Shaping a minibinder for an ABM domain protein

The target was an ABM domain-containing protein from Bacteroidota, possibly just one domain of it.

Target sequence: MYTHIVSFKVKEGEGITFVELQKFEELTEAKPAGLDHFHIFKDRNEKNRYFLVEYWNSKEDKDRVESSKEHHLFHEHRKLIIDQKYETYECDVII

Its site was mostly helical, with one stretch running from Gly13 to Glu29 and another from Lys69 to Ile81. The binder, a 94-residue miniprotein, met it with helices 2, 3 and 4.

Starting binder: MTEAEKIIEKMKRLGEKIAKLLDRNPDDLSEDEIEEVMDDIKELARIFRNNYRILAEEGSEEDRLELLERLYKDFIKLVRKYPQVKKLLRRRNQ

The two are predicted to dock like this:
């Protein structure tokens, strides 16, 4: 199972907007295309810091979704509500 | 008319309804009307989600992308313009 981890600094007051938009994209495009499950975490300490952890059936499925026009359109609108997208991590599930 | 074309037309009609409500002065919308817009956006999203595969395989790409862009824009506009929407969304996330 292929894991994608990314963090965001979300604009002040946009936390709920971010969570709902991200959930929509995950459930609408990613799940049907090979996402097994995902979580969104809010950091308890750093204000407006969120983490997205996606568990994909394969890297190929993830890459296909990420190259779609729908996904690029989502990214364009997500930029309106985030300040920064930080480092991403690509991992294999060991256990 | 294909199944994808029927779905897109239903979504366009709902999108037009949403757009008309969101074009009104924010101060003129009642709490019930704000809930109606939120429910309509959720319904549009649900239709999109439930039919994503047939829309991707059989539907017009241009129509699909236009509807999706409108959905993102309208949702952001709703949440930014109407603070009470955040309260409603918090209830659902708990």
């Amino acid at each position: 199972m292929y894991t994608h981890i990314v963090s965001f600094k979300v604009k002040e007051g946009e936390g709920i907007t971010f969570v709902e938009l991200q959930k929509f994209e995950e459930l609408t495009e990613a799940k049907p295309a090979g996402l097994d499950h995902f979580h969104i975490f809010k950091d308890r300490n750093e204000k407006n810091r969120y983490f997205l952890v996606e568990y994909w059936n394969s890297k190929e499925d993830k890459d296909r979704v990420e190259s779609s026009k729908e996904h690029h359109l989502f990214h364009e609108h997500r930029k309106l509500i985030i300040d920064q997208k930080y480092e991403t991590y690509e991992c294999d599930v060991i256990i | 008319m294909t199944e994808a074309e029927k779905i897109i037309e239903k979504m366009k009609r709902l999108g037009e309804k949403i757009a008309k409500l969101l074009d009104r002065n924010p101060d003129d919308l009642s709490e019930d009307e704000i809930e109606e817009v939120m429910d309509d956006i959720k319904e549009l999203a649900r239709i999109f989600r439930n039919n994503y595969r047939i829309l991707a395989e059989e539907g017009s790409e241009e129509d699909r992308l236009e509807l999706l862009e409108r959905l993102y824009k309208d949702f952001i506009k709703l949440v930014r313009k109407y603070p009470q929407v955040k309260k409603l969304l918090r209830r659902r996330n708990q």

All structures and outcomes here came from computation, with nothing measured in an assay.

Round 1. The R49I/E69G variant was predicted to bind more strongly than the starting design. On helix 2, Ile49 kept arginine's contacts with the target's Leu27 and Thr28 and added Phe24, a natural hydrophobic partner. On helix 3, Gly69 largely gave up glutamate's packing against the target's Leu73 and His77. Neither swap could be credited alone, and both were carried forward.

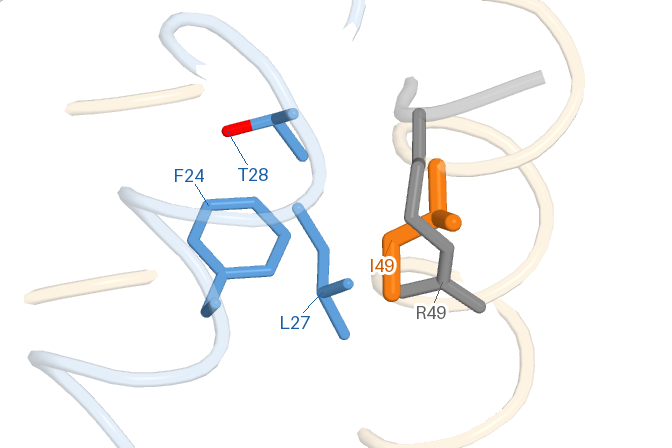
R49I beside the target's Phe24, Leu27 and Thr28, with the old side chain gray, the new one orange and target residues blue. These views use one predicted model apiece and draw its polar contacts as dashes; the text counts only contacts that most of the models share.

Round 2. With F75L, the modelled binder associated far less readily than the best design so far. Phe75, on helix 3, had covered the target's Thr17, Glu20 and Leu21. Leucine kept only Leu21 and shifted toward Phe24, which the binder's Phe48 and Ile49 left. The ring's breadth may have kept both helices seated.

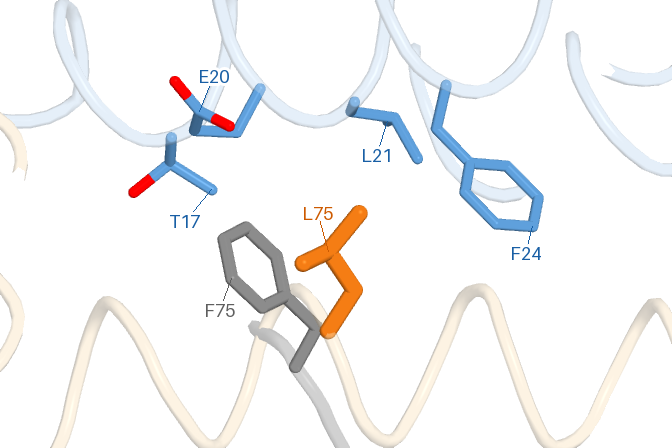
F75L with the target's Thr17, Glu20, Leu21 and Phe24.

Round 3. For L71A/V79I, both on helix 3, predicted affinity declined sharply. Ala71 still touched the target's Phe24, and Ile79 packed against Thr17, which valine had only grazed. However, the binder's Phe48 and Ile49 lost Phe24. Thinner hydrophobic cover there was a plausible cause, though the swaps were not separated.

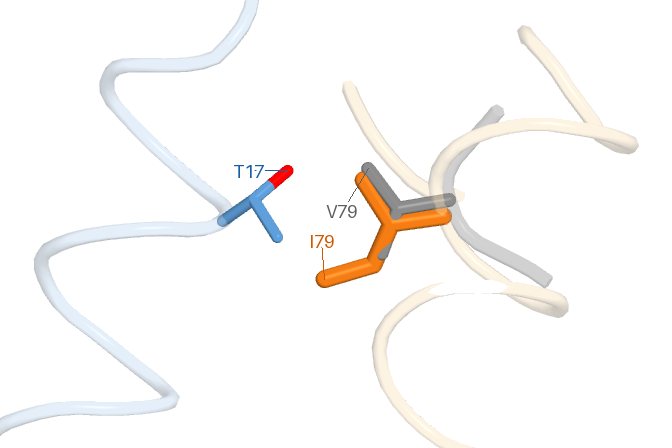
V79I next to the target's Thr17.

Round 4. The L65S variant's computed affinity sank far below that of the best design so far. Leu65, on helix 3, had rested on the target's Leu73 and against Lys69 and Glu70, whose side chains have partly nonpolar stems. Small, polar serine merely brushed Leu73, probably leaving that surface uncovered.

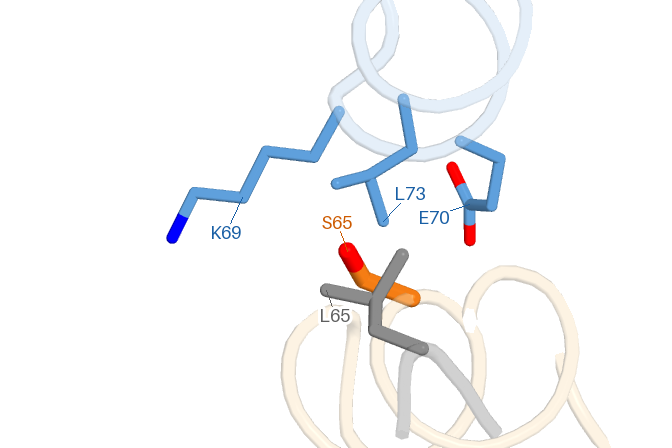
L65S with the target's Lys69, Glu70 and Leu73.

Round 5. Given F75I, the binder was expected to bind worse. Isoleucine touched the target's Glu20 and Phe24 but lost Thr17 and Leu21, and the binder's Phe48 and Ile49 again left Phe24. As with leucine, hydrophobicity without the flat ring seemed insufficient.

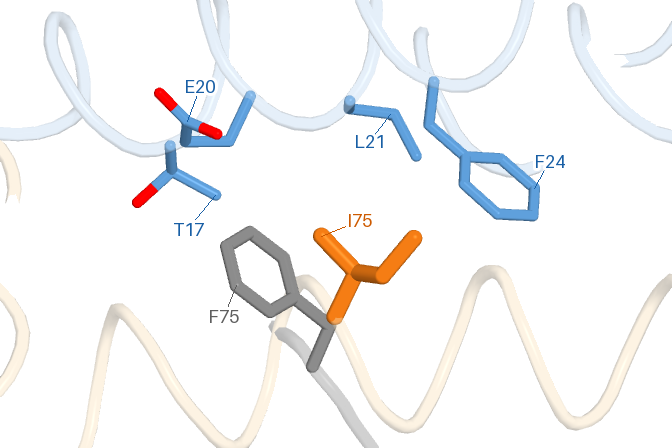
F75I with the target's Thr17, Glu20, Leu21 and Phe24.

Round 6. The E61R variant was predicted to bind less strongly. Glu61, on helix 3, had formed a salt bridge with the target's Lys69 while lying near the like-charged Glu70. Arginine bridged to Glu70 instead and packed against Lys69. This apparently just relocated the repulsion, while the binder's Ile49 lost Phe24 and Tyr52 lost Thr28 and Glu29.

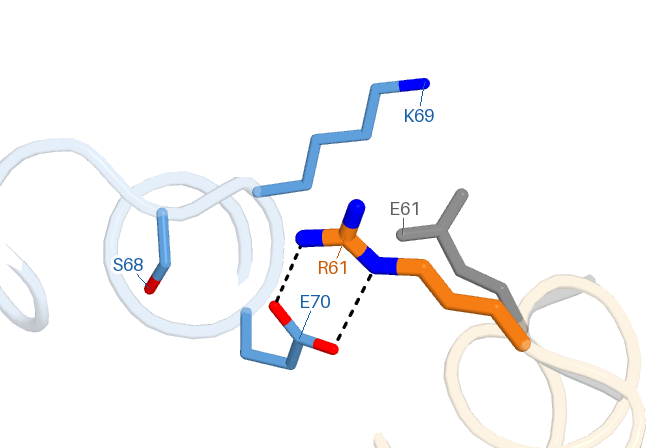
E61R near the target's Ser68, Lys69 and Glu70.

Round 7. I49Y gave a model that associated much less readily. Tyrosine lay against the target's Thr28 and Glu29, abandoning isoleucine's contacts with Phe24 and Leu27, and the binder's Phe48 also lost Phe24. The rigid ring probably fitted poorly where a compact branched side chain had settled.

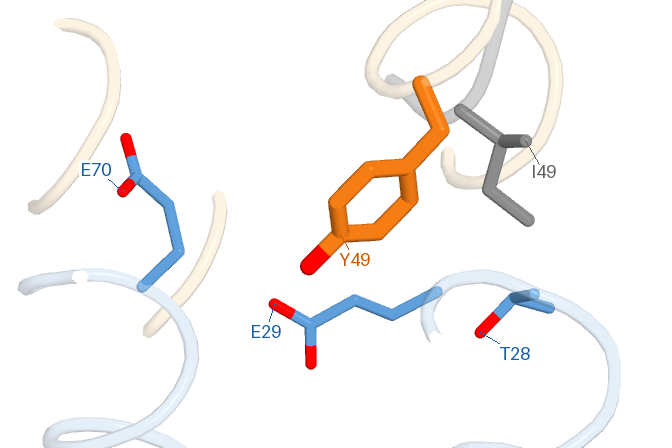
I49Y with the target's Thr28, Glu29 and Glu70, the old binder laid onto the new pose.

Round 8. For Y52K, predicted affinity held about steady. Tyr52, on helix 2, had packed against the target's Thr28 and Glu29. Lysine kept Thr28, reached Pro32 and formed a salt bridge with Glu29, seemingly a fair trade for the ring. Tyrosine stayed.

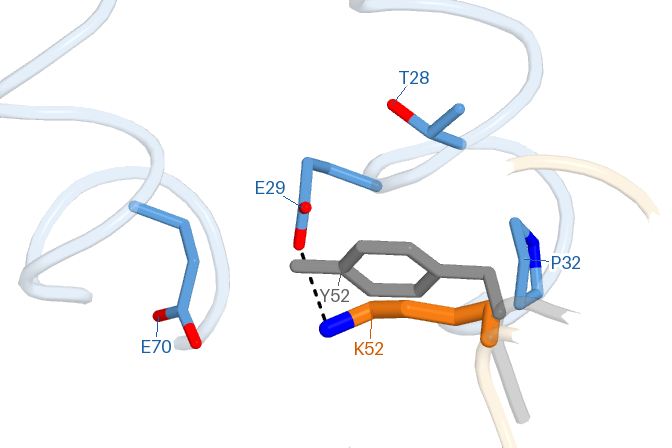
Y52K with the target's Thr28, Glu29, Pro32 and Glu70.

Round 9. The F48W variant's modelled affinity fell well below that of the best design so far. Phe48, on helix 2, had packed against the target's Phe24. Tryptophan lay on Thr28 and Glu29 instead, hydrogen bonding to Glu29 and the Thr28 backbone, and the binder's Ile49 also lost Phe24. The new polar bonds apparently could not replace that packing.

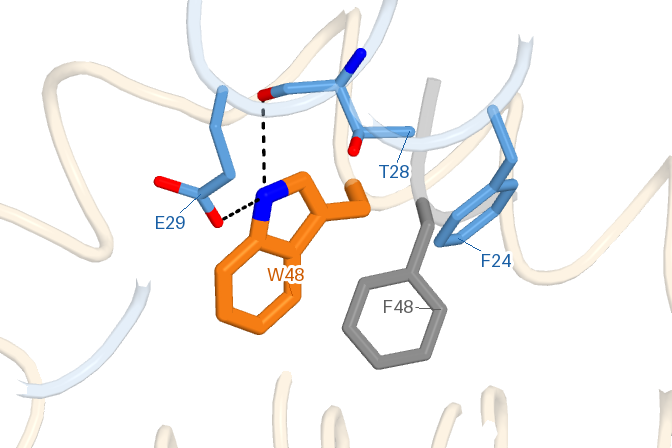
F48W with the target's Phe24, Thr28 and Glu29.

Round 10. With F48V/I76K, the binder was expected to bind far worse. Phe48 had touched the target's Phe24, and Ile76, on helix 3, its Leu21 and Ile81. The variant had no reliable placement, so its contacts were unknown. Shrinking one hydrophobic residue or charging the other could each have been responsible.

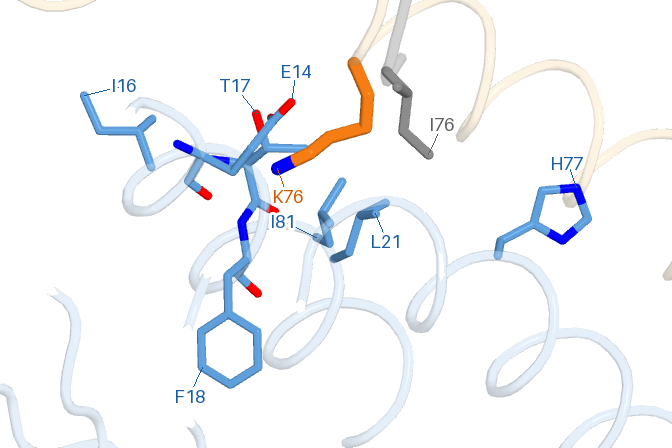
I76K near the target's Thr17, Leu21, His77 and Ile81, the variant laid onto the earlier design's pose.

Round 11. The N93Y variant was predicted to bind more strongly. Asn93, at the end of helix 4, had hydrogen bonded to the target's Glu20. Tyrosine also made that bond and packed against Val19, likely gaining hydrophobic contact without sacrificing the polar one. The swap joined the best design so far.

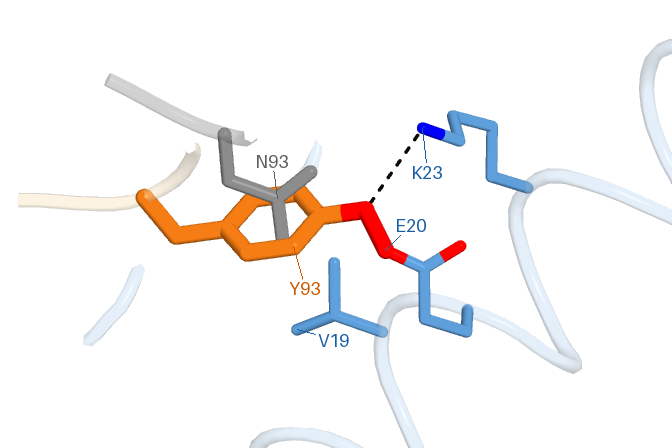
N93Y with the target's Val19, Glu20 and Lys23.

Round 12. In the prediction, R64K/I76V associated far less readily. On helix 3, Arg64 had formed a salt bridge with the target's Glu70, and Ile76 had touched Leu21 and Ile81. Both swaps preserved the chemistry but shortened the reach. The complex could not be modelled with confidence, leaving the cause unresolved.

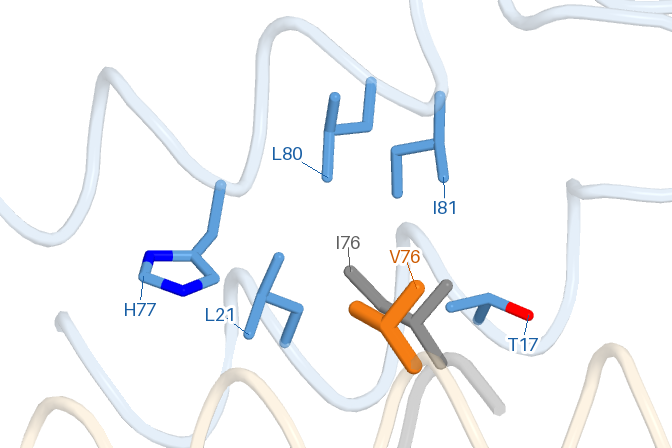
I76V near the target's Thr17, Leu21, His77, Leu80 and Ile81.

Round 13. For A45G, computed affinity was essentially unchanged. Ala45, on helix 2, had packed against the target's Phe24, which glycine hardly reached. That methyl group evidently contributed little, but alanine was retained.

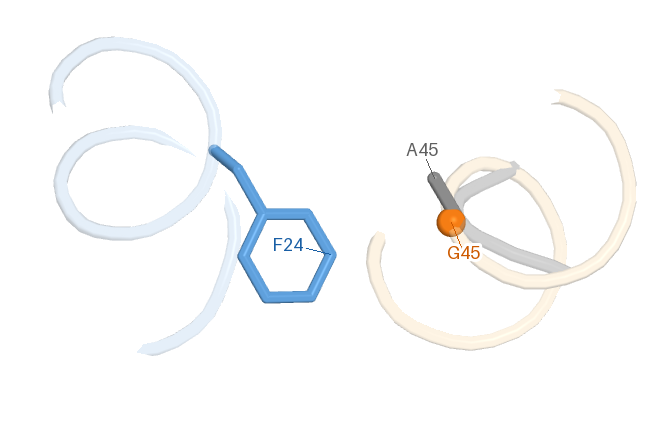
A45G beside the target's Phe24.

Round 14. The G69T/L89M variant's predicted affinity stayed about level with the best design so far. Thr69, like glycine, only skimmed the target's Leu73 and His77. On helix 4, Met89 reproduced leucine's packing against the target's Ile16 and Glu20. The unchanged contacts fitted the result, and neither swap was kept.

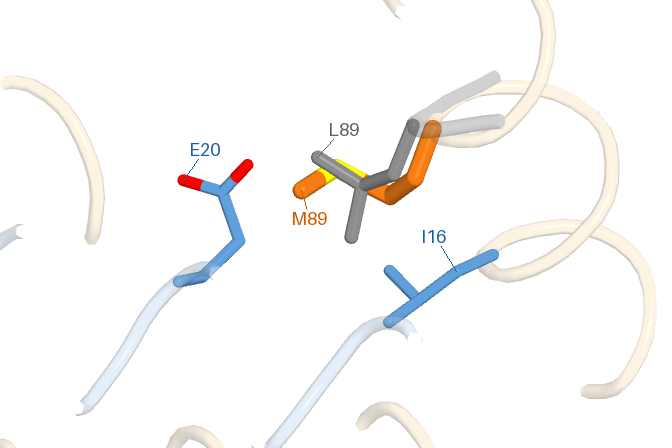
L89M with the target's Ile16 and Glu20.

Round 15. Given A45V/Y72I, the binder was expected to bind worse. Val45 still touched the target's Phe24. Tyr72, on helix 3, had spanned the target's Leu21, Phe24, Leu73, Phe74 and His77, whereas isoleucine missed Phe24 and Leu73. Reduced coverage may have mattered, although valine's share was unknown.

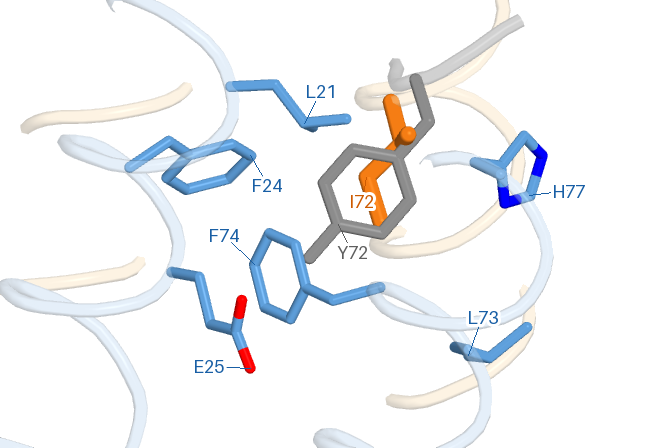
Y72I with the target's Leu21, Phe24, Leu73, Phe74 and His77.

Round 16. The F48Q/Y72W variant was predicted to bind far less strongly. Trp72 kept tyrosine's partners, but polar Gln48 left the target's Phe24 for Thr28, and the binder's Ile49 and Leu68 lost Phe24 too. Either glutamine's polarity or tryptophan's bulk might have disrupted that cluster.

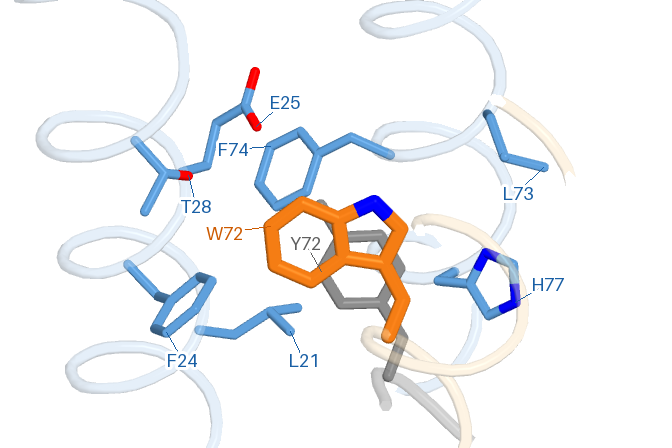
Y72W with the target's Leu21, Phe24, Leu73, Phe74 and His77.

Round 17. With R64Y/Y72L, the modelled binder associated less readily. Tyr64 packed against the target's Glu70 but could not reproduce arginine's salt bridge. Leu72 kept the target's Phe24, Phe74 and His77 while losing Leu21 and Leu73. Either loss could have explained the decline.

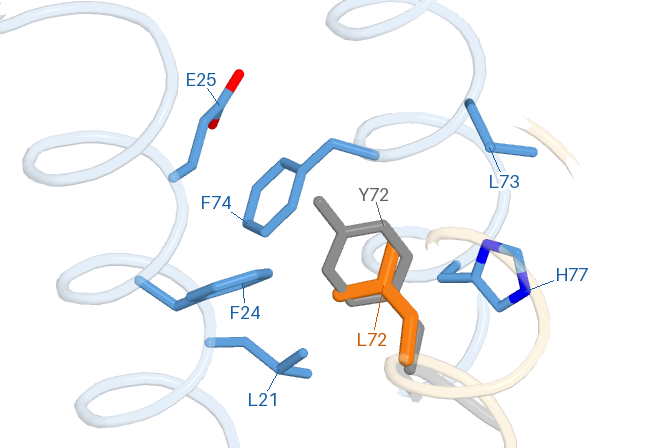
Y72L with the target's Leu21, Phe24, Leu73, Phe74 and His77.

Round 18. For R90E, predicted affinity improved, and the swap was kept. On helix 4, glutamate packed against the target's Ile16 just as arginine had, while the binder's Leu89 lost its contact with Glu20. The contacts did not explain the gain.

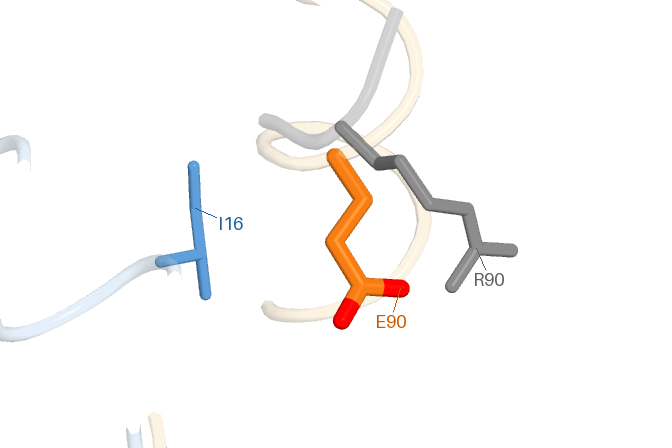
R90E beside the target's Ile16.

The best design overall carried R49I/E69G/R90E/N93Y. It had a confidently modelled interface and was predicted to bind far better than the starting binder.

Final binder: MTEAEKIIEKMKRLGEKIAKLLDRNPDDLSEDEIEEVMDDIKELARIFINNYRILAEEGSEEDRLELLGRLYKDFIKLVRKYPQVKKLLERRYQ

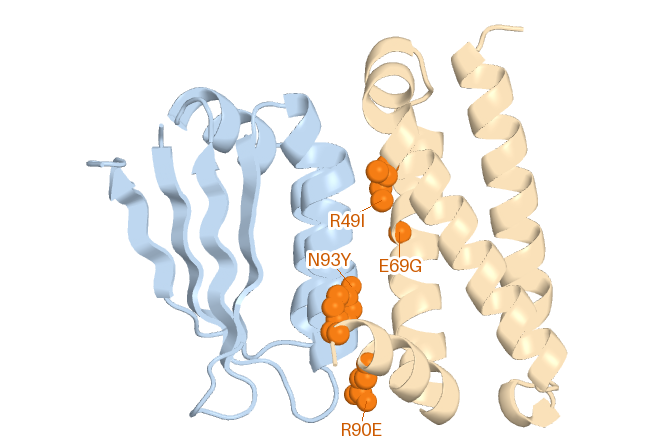
The final complex, with the target pale blue, the binder pale orange and side chains that differ from the start as orange spheres.

For this target, the predictions favored close hydrophobic packing around its Phe24 and Leu21. On the binder, that meant phenylalanine at 48 and 75, a compact branched residue at 49, and leucine at 65 to cover the target's Leu73. Leu71, Tyr72 and Ile76 also looked worth preserving, though they were only changed in pairs of swaps.

Around the edges, the predictions favored Glu61 facing the target's Lys69, probably Arg64 facing its Glu70, and a tyrosine at 93 that could both pack and hydrogen bond. Glutamate beat arginine at 90 for unclear reasons, while positions 45, 52, 69 and 89 showed some tolerance. The changes to avoid were shrinking the main hydrophobic residues, fitting larger rings at 48 or 49, and gaining polar bonds at the price of pulling helix 2 off the target's Phe24.